# Designing a minibinder against an Alistipes TIR domain protein

The target is a toll/interleukin-1 receptor (TIR) domain-containing protein from Alistipes.

Target sequence: ISAITNILKNKYIDTKKGKRKIFISHSHSDKTIVDGFVKEILKVGCGFKDSDLFCTLDTSTIRTGDDFREKIIENMRDCDFIFLFISENYNQSDVCKNEMGAAWALENKRILPFTLPKITFEQMGFLNVVKQGASITDGNKLDELYQELCEFYEITPDWRSFNKAKGDFLDLVAKA

Starting binder sequence: GEEERREMERRLRVAAQIFDAYADNKSVHETILFVLRKIAEENPKFAEEIRRYYDRLKEKYDRR

Here is the predicted structure of the unmutated complex.
Amino acid sequence: ISAITNILKNKYIDTKKGKRKIFISHSHSDKTIVDGFVKEILKVGCGFKDSDLFCTLDTSTIRTGDDFREKIIENMRDCDFIFLFISENYNQSDVCKNEMGAAWALENKRILPFTLPKITFEQMGFLNVVKQGASITDGNKLDELYQELCEFYEITPDWRSFNKAKGDFLDLVAKA
Amino acid sequence: GEEERREMERRLRVAAQIFDAYADNKSVHETILFVLRKIAEENPKFAEEIRRYYDRLKEKYDRR
């Protein structure tokens, strides 16, 4: 009974706890790898739905700086976690840099910087200062992420299922 | 509580470090200042600490 209940809870994360759960900040140039992470780690592995996730602001309708900044704040406040997918492309994106600045200035958000492959030491400067960050291919850090998400959202972990999804993600990144 | 205040101070310090690292980027500066003003208005418990950081960063921004 307990094992069956745990499996069902782990597979079907409900959005009833909040409007959204995770804000995903990434460069559009990194979409392939980030989409893989979202699909395999967050959706298959953790059970999140598309409605749980909010991605980097990408609207041509935003006209002024204040409207832009209000939208960033509104969207980030709707989430519990802010994931930053740091790369050379990320560091060259004005939208992403504004999201990074907003994330660290906001209250009560869990900020998780992830580094994409081939980032240089120069590009990691802020991650060294904040002493946070993990490669998206570090399996132990992915396990720590899964544990943290399960604890926060009160999900009973299904490690066999998560490990399969993690392997599928790592295989995807290795072929890219 | 005490841990809450310490965490707030830590995050404000990181925001200031990002501000300094993007010295040539007015948009990032304006975003950080905008957020700090907003959370100071909405958090009377830590408003003084948040305003102290805001004032310091605003002064740097205005000198540009």

All structures and binding outcomes here are computed predictions, not measurements.

## Around the target's Arg69 and Ile73

What happens when the binder takes the replacements Ala15 to Leu and Lys38 to His? Predicted binding is much weaker than for the starting design, the initial baseline. Ala15, in helix 1, rests on the target's Ala105, while Lys38, in helix 2, grazes its Ile73. The candidate has no reliable pose; leucine may crowd a snug spot.

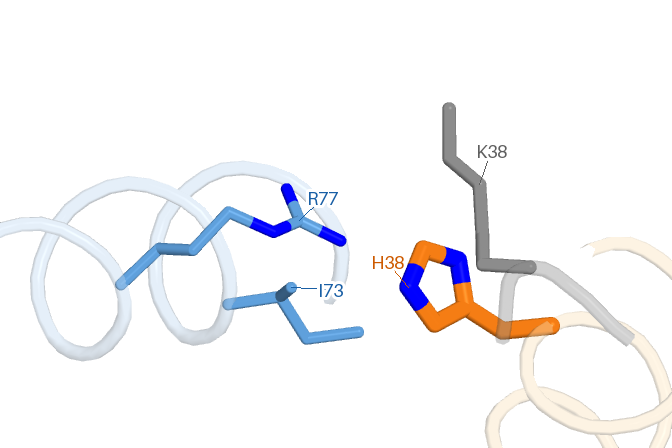
Lys38 to His near Ile73 and Arg77, with the old side chain gray, the new one orange and target residues blue. In every panel, a dashed line is a polar contact in that particular model; the description keeps to bonds found in a majority of the models.

How does helix 2 take Glu30 to Asn with Thr31 to Met? The predicted effect is strongly negative. Glu30 forms a salt bridge with the target's Arg69, and Thr31 hydrogen-bonds to its Arg69 and Asn98. No convincing pose emerges, perhaps because both the charge and the hydroxyl are gone.

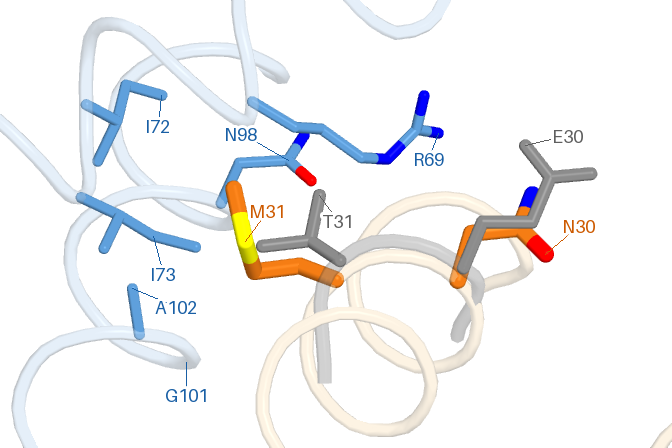
Thr31 to Met and Glu30 to Asn near the target's Arg69, Asn98 and Ala102.

What about Val35 to Thr with Ile50 to Leu? This candidate is predicted to bind better and becomes the baseline. Threonine, shaped like valine, keeps the target's Ile73, Ala105 and Leu106 but lets go of Ala102. Position 50, in helix 3, gives up a faint contact with the target's Glu107. Elsewhere, binder Ala15 reaches target Trp104 and binder Leu36 reaches target Ala105, so the gain may be indirect.

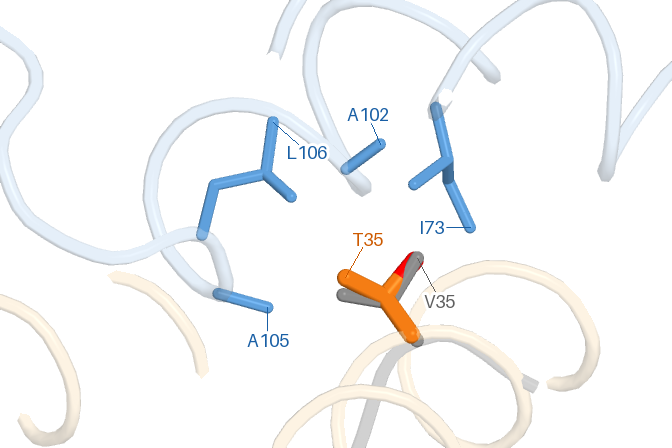
Val35 to Thr among the target's Ile73, Ala102, Ala105 and Leu106.

What follows from Glu30 to Asp with Lys38 to Ala? The candidate is predicted to bind far worse. Aspartate keeps the charge but may be too short for the target's Arg69, and alanine lacks the chain that lysine lays against its Ile73. With no dependable pose, either could be responsible.

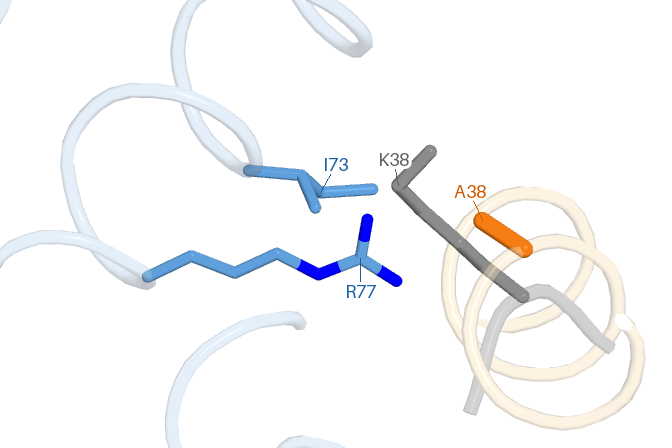
Lys38 to Ala near the target's Ile73 and Arg77.

## Beside the target's Leu106 loop

How do Ile39 to Val and Glu42 to Thr fare, late in helix 2? The predicted effect is positive, and both are carried forward. Valine still covers the target's Leu106 and Glu107, while threonine trades a salt bridge with its Arg77 for a hydrogen bond. Binder Phe34 also reaches target Asp66. Smaller side chains may let the helix sit more comfortably.

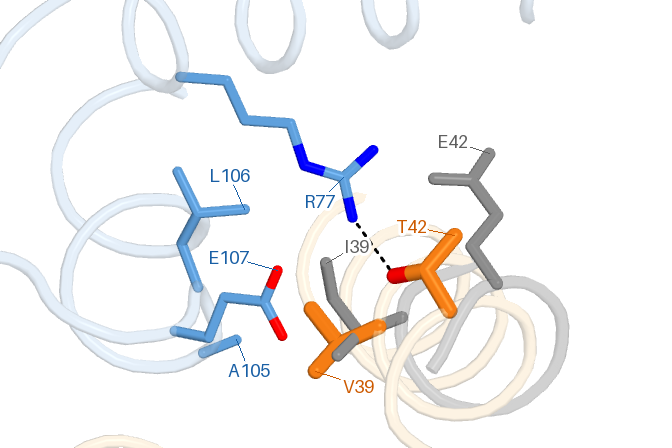
Ile39 to Val and Glu42 to Thr near the target's Arg77, Leu106 and Glu107.

What comes of Arg11 to Ile with Phe34 to Asp? Predicted binding is far weaker, and the pose is uncertain. Arg11, in helix 1, hydrogen-bonds to the backbone of the target's Leu106, which isoleucine's side chain cannot do. Phe34 spans the target's Asp66, Arg69, Glu70 and Ile73, where aspartate would meet like charges.

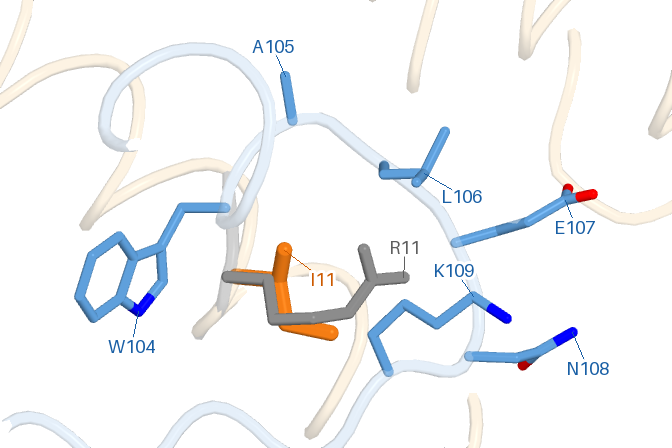
Arg11 to Ile, overlaid on the baseline pose, beside target residues Trp104 through Lys109.

## Around the target's Lys97, Asn98 and Trp104

Do Tyr22 to Glu and Thr31 to Ser make a difference? Predicted binding is essentially unchanged, so the baseline stays. In the binder's first loop, position 22 leaves the target's Lys97 but keeps Met100. Ser31 gives up the target's Arg69 and hydrogen-bonds to the backbone of Asn98 and Ala102, suggesting that either small hydroxyl residue can serve.

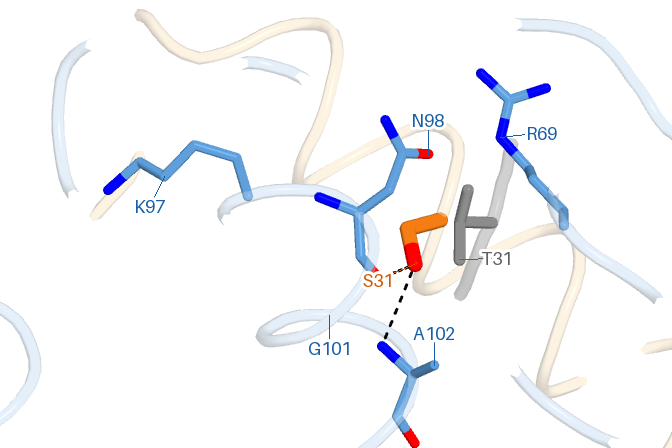
Thr31 to Ser near the target's Arg69, Asn98, Gly101 and Ala102.

What is the effect of Leu12 to Met with Asn25 to Trp? The candidate is predicted to bind worse. Position 12 makes no lasting target contact either way. In the loop, Asn25 only brushes the target's Asp94 and Lys97, whereas tryptophan lies against Lys97. However, binder Val14 and Ala15 lose target Val130 and Ala105, respectively, which may outweigh the added packing.

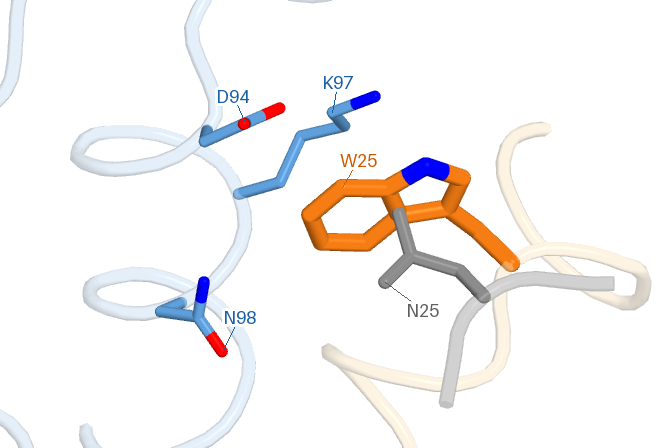
Asn25 to Trp near the target's Asp94, Lys97 and Asn98.

How about Arg11 to Ser with Ser27 to Ala? The predicted effect is sharply negative, with no trustworthy pose. Serine is probably too short to reach the target's Leu106 backbone. Early in helix 2, alanine removes a hydroxyl where Ser27 hydrogen-bonds to the target's Arg69 and Asn98.

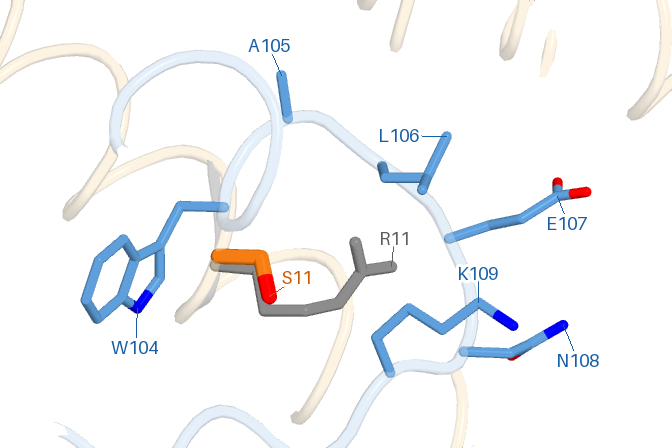
Arg11 to Ser, superimposed on the baseline pose, near the target's Trp104, Leu106 and Lys109.

What do Val14 to His and Lys38 to Arg do? The predicted effect is neutral, and neither is kept. In helix 1, histidine meets the target's Trp104 and Val130 as valine does. Arginine, long and positive like lysine, preserves a salt bridge with the target's Glu70 and packing against Ile73.

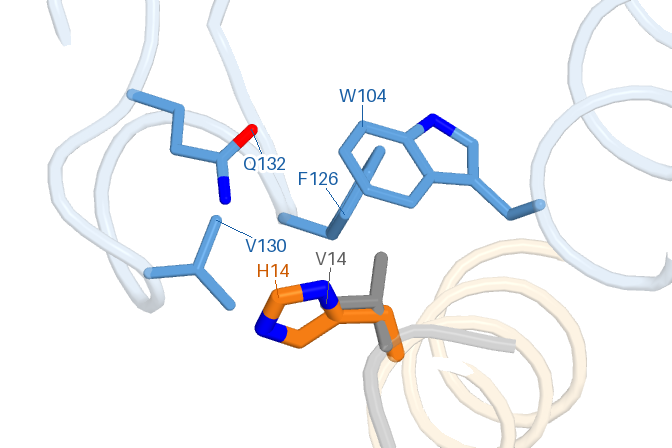
Val14 to His near the target's Trp104, Phe126 and Val130.

What if Val28 to His accompanies Thr31 to Ser? This candidate is predicted to bind much worse. Val28, in helix 2, sits against the target's Lys97 and Asn98; histidine instead touches Met100 and hydrogen-bonds to the backbone of Lys97 and Gly101. Ser31 behaves as in the earlier neutral pair, so the larger histidine is the likelier cause, despite its new bonds.

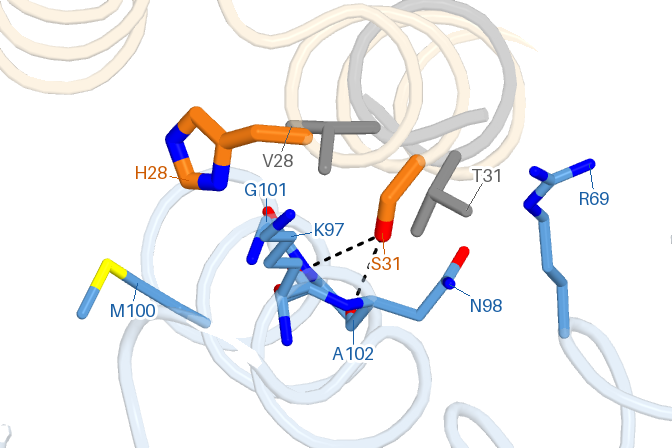
Thr31 to Ser and Val28 to His near the target's Lys97, Asn98, Met100 and Gly101.

## The faces of helices 1 and 2

Where do Glu30 to Phe and Thr35 to Leu lead? Predicted binding is much weaker, and no clear pose forms. Phenylalanine cannot make the salt bridge to the target's Arg69, and leucine may overfill Thr35's niche among its Ile73, Ala105 and Leu106.

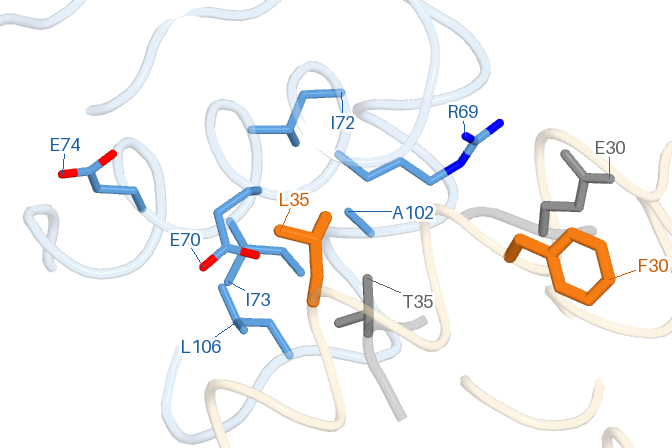
Thr35 to Leu and Glu30 to Phe, placed on the baseline pose, near the target's Arg69, Ile73 and Leu106.

How does Ile32 to Tyr combine with Phe34 to His? The predicted effect is strongly negative. Tyrosine keeps isoleucine's contact with the target's Gly101 and adds Ala105, which binder Ala15 loses. Histidine gains a hydrogen bond to the target's Glu70 but no longer covers Asp66. Crowding at 32 or a smaller ring at 34 could be the reason.

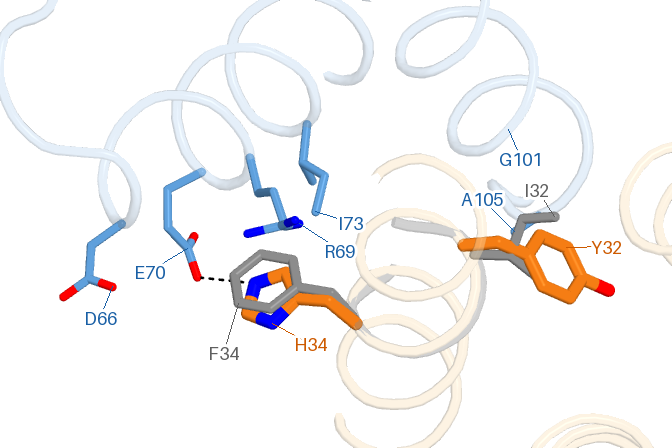
Phe34 to His and Ile32 to Tyr near the target's Asp66, Glu70, Gly101 and Ala105.

What results from Ser27 to Ala with Leu36 to Val? The candidate is predicted to bind far worse. Ala27 loses serine's hydrogen bonds to the target's Arg69 and Asn98, and the shorter Val36 hardly reaches its Ala105. The binder shifts, bringing its Arg10 near the target's like-charged Arg110. The original residues may help hold helix 2 in place.

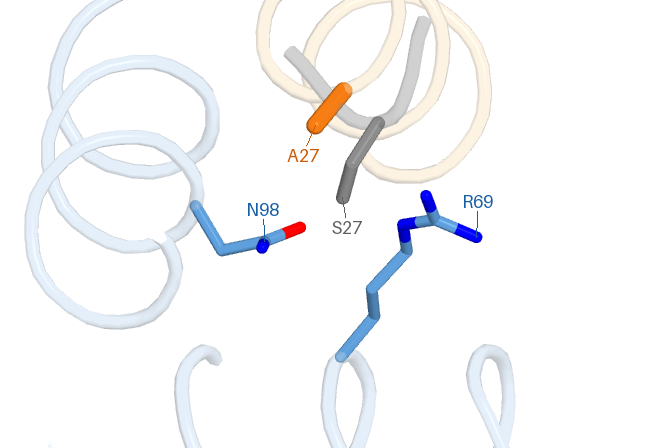
Ser27 to Ala beside the target's Arg69 and Asn98.

And Ala15 to His with Glu30 to Ile? Predicted binding is far weaker. Alanine nestles against the target's Trp104 and Ala105, whereas histidine only skims Trp104. Isoleucine touches the target's Arg69 without a salt bridge, and binder Arg11 loses its bond to the target's Leu106. Bulk at 15 may push helix 1 outward.

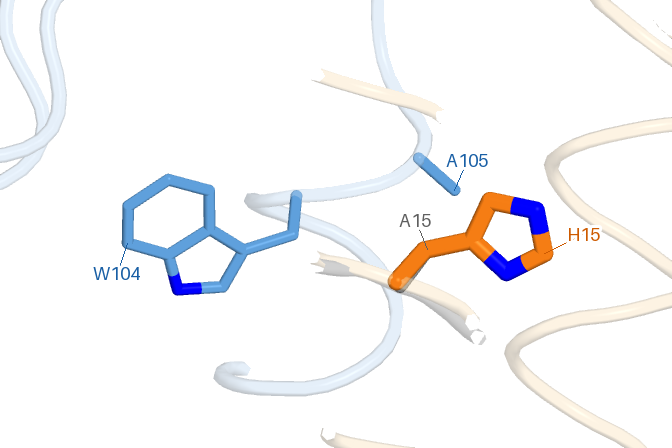
Ala15 to His beside the target's Trp104 and Ala105.

What happens with Ala21 to Asp and Phe34 to Tyr? Predicted binding is stronger, and this candidate becomes the baseline. Late in helix 1, alanine scarcely meets the target's Phe126, but aspartate lies against Phe126 and Leu127 and hydrogen-bonds to Asn128, including its backbone. Binder Tyr22 gains a hydrogen bond to target Asn91. Tyr34 keeps phenylalanine's contacts, so Asp21 is the more plausible source, though neither is tested alone.

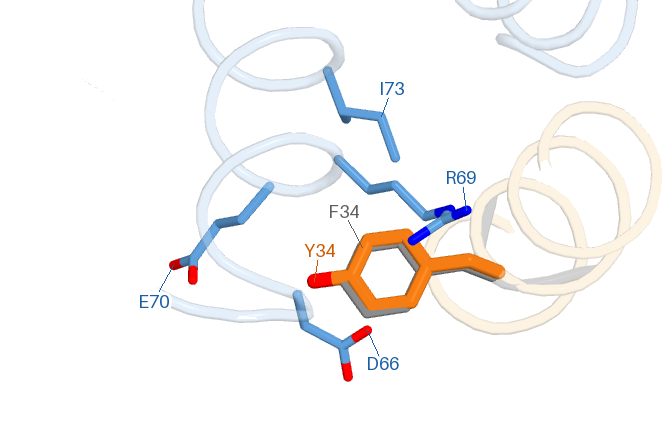
Phe34 to Tyr against the target's Asp66, Arg69, Glu70 and Ile73.

How do Glu30 to Met and Lys38 to Ile compare? The pair is predicted to bind much worse, with no credible pose. Methionine cannot match glutamate's charge pairing with the target's Arg69. Lys38 only grazes the target's Ile73 and Arg77 in this baseline, so contacts say little about isoleucine's part.

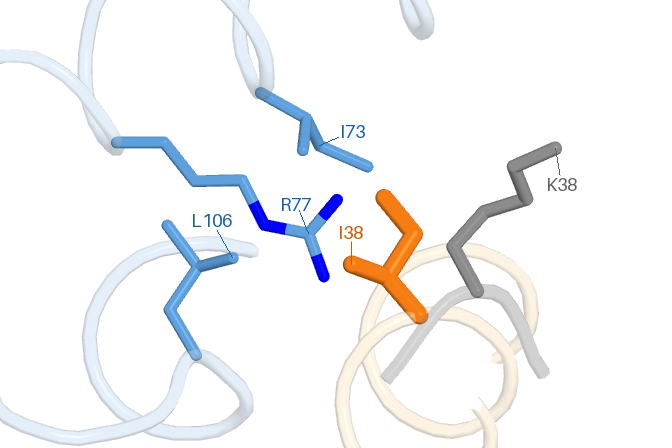
Lys38 to Ile, overlaid on the baseline pose, near the target's Ile73, Arg77 and Leu106.

## What the target wants from a binder

The best design carries Ala21 to Asp, Phe34 to Tyr, Val35 to Thr, Ile39 to Val, Glu42 to Thr and Ile50 to Leu. It has a confidently modelled interface and is predicted to bind far better than the start.

Final binder sequence: GEEERREMERRLRVAAQIFDDYADNKSVHETILYTLRKVAETNPKFAEELRRYYDRLKEKYDRR

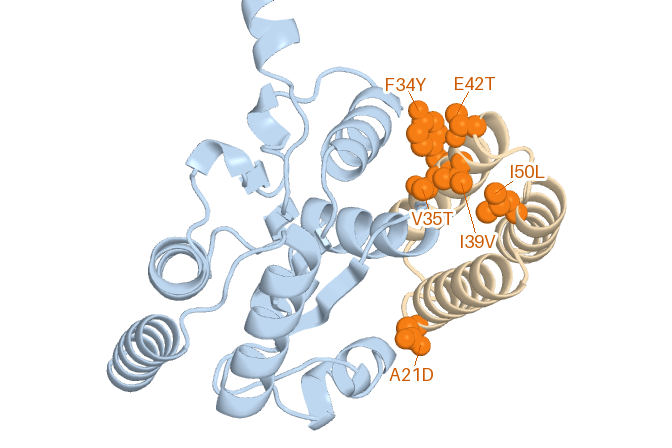
The final complex, with the target pale blue, the binder pale orange and side chains that differ from the start as orange spheres.

Because the replacements come in pairs, individual preferences are inferences. On binder helix 2, the predictions favor Ser27, Glu30 and a small hydroxyl residue at 31 around the target's Arg69 and Asn98. They also favor phenylalanine or tyrosine at 34 over the target's Ile73, compact Thr35 and Val39 by its Leu106, Thr42 by its Arg77, and lysine or arginine at 38.

On helix 1, they favor Arg11 reaching the target's Leu106 backbone, small Ala15 against its Trp104, and Asp21 bonding to its Asn128. Positions 14 and 22 appear more tolerant.

The predictions argue against replacing Glu30, even with aspartate, removing Arg11 or Ser27, and adding bulk at 15, 25, 28, 31, 32 or 35, even where a larger side chain offers new contacts.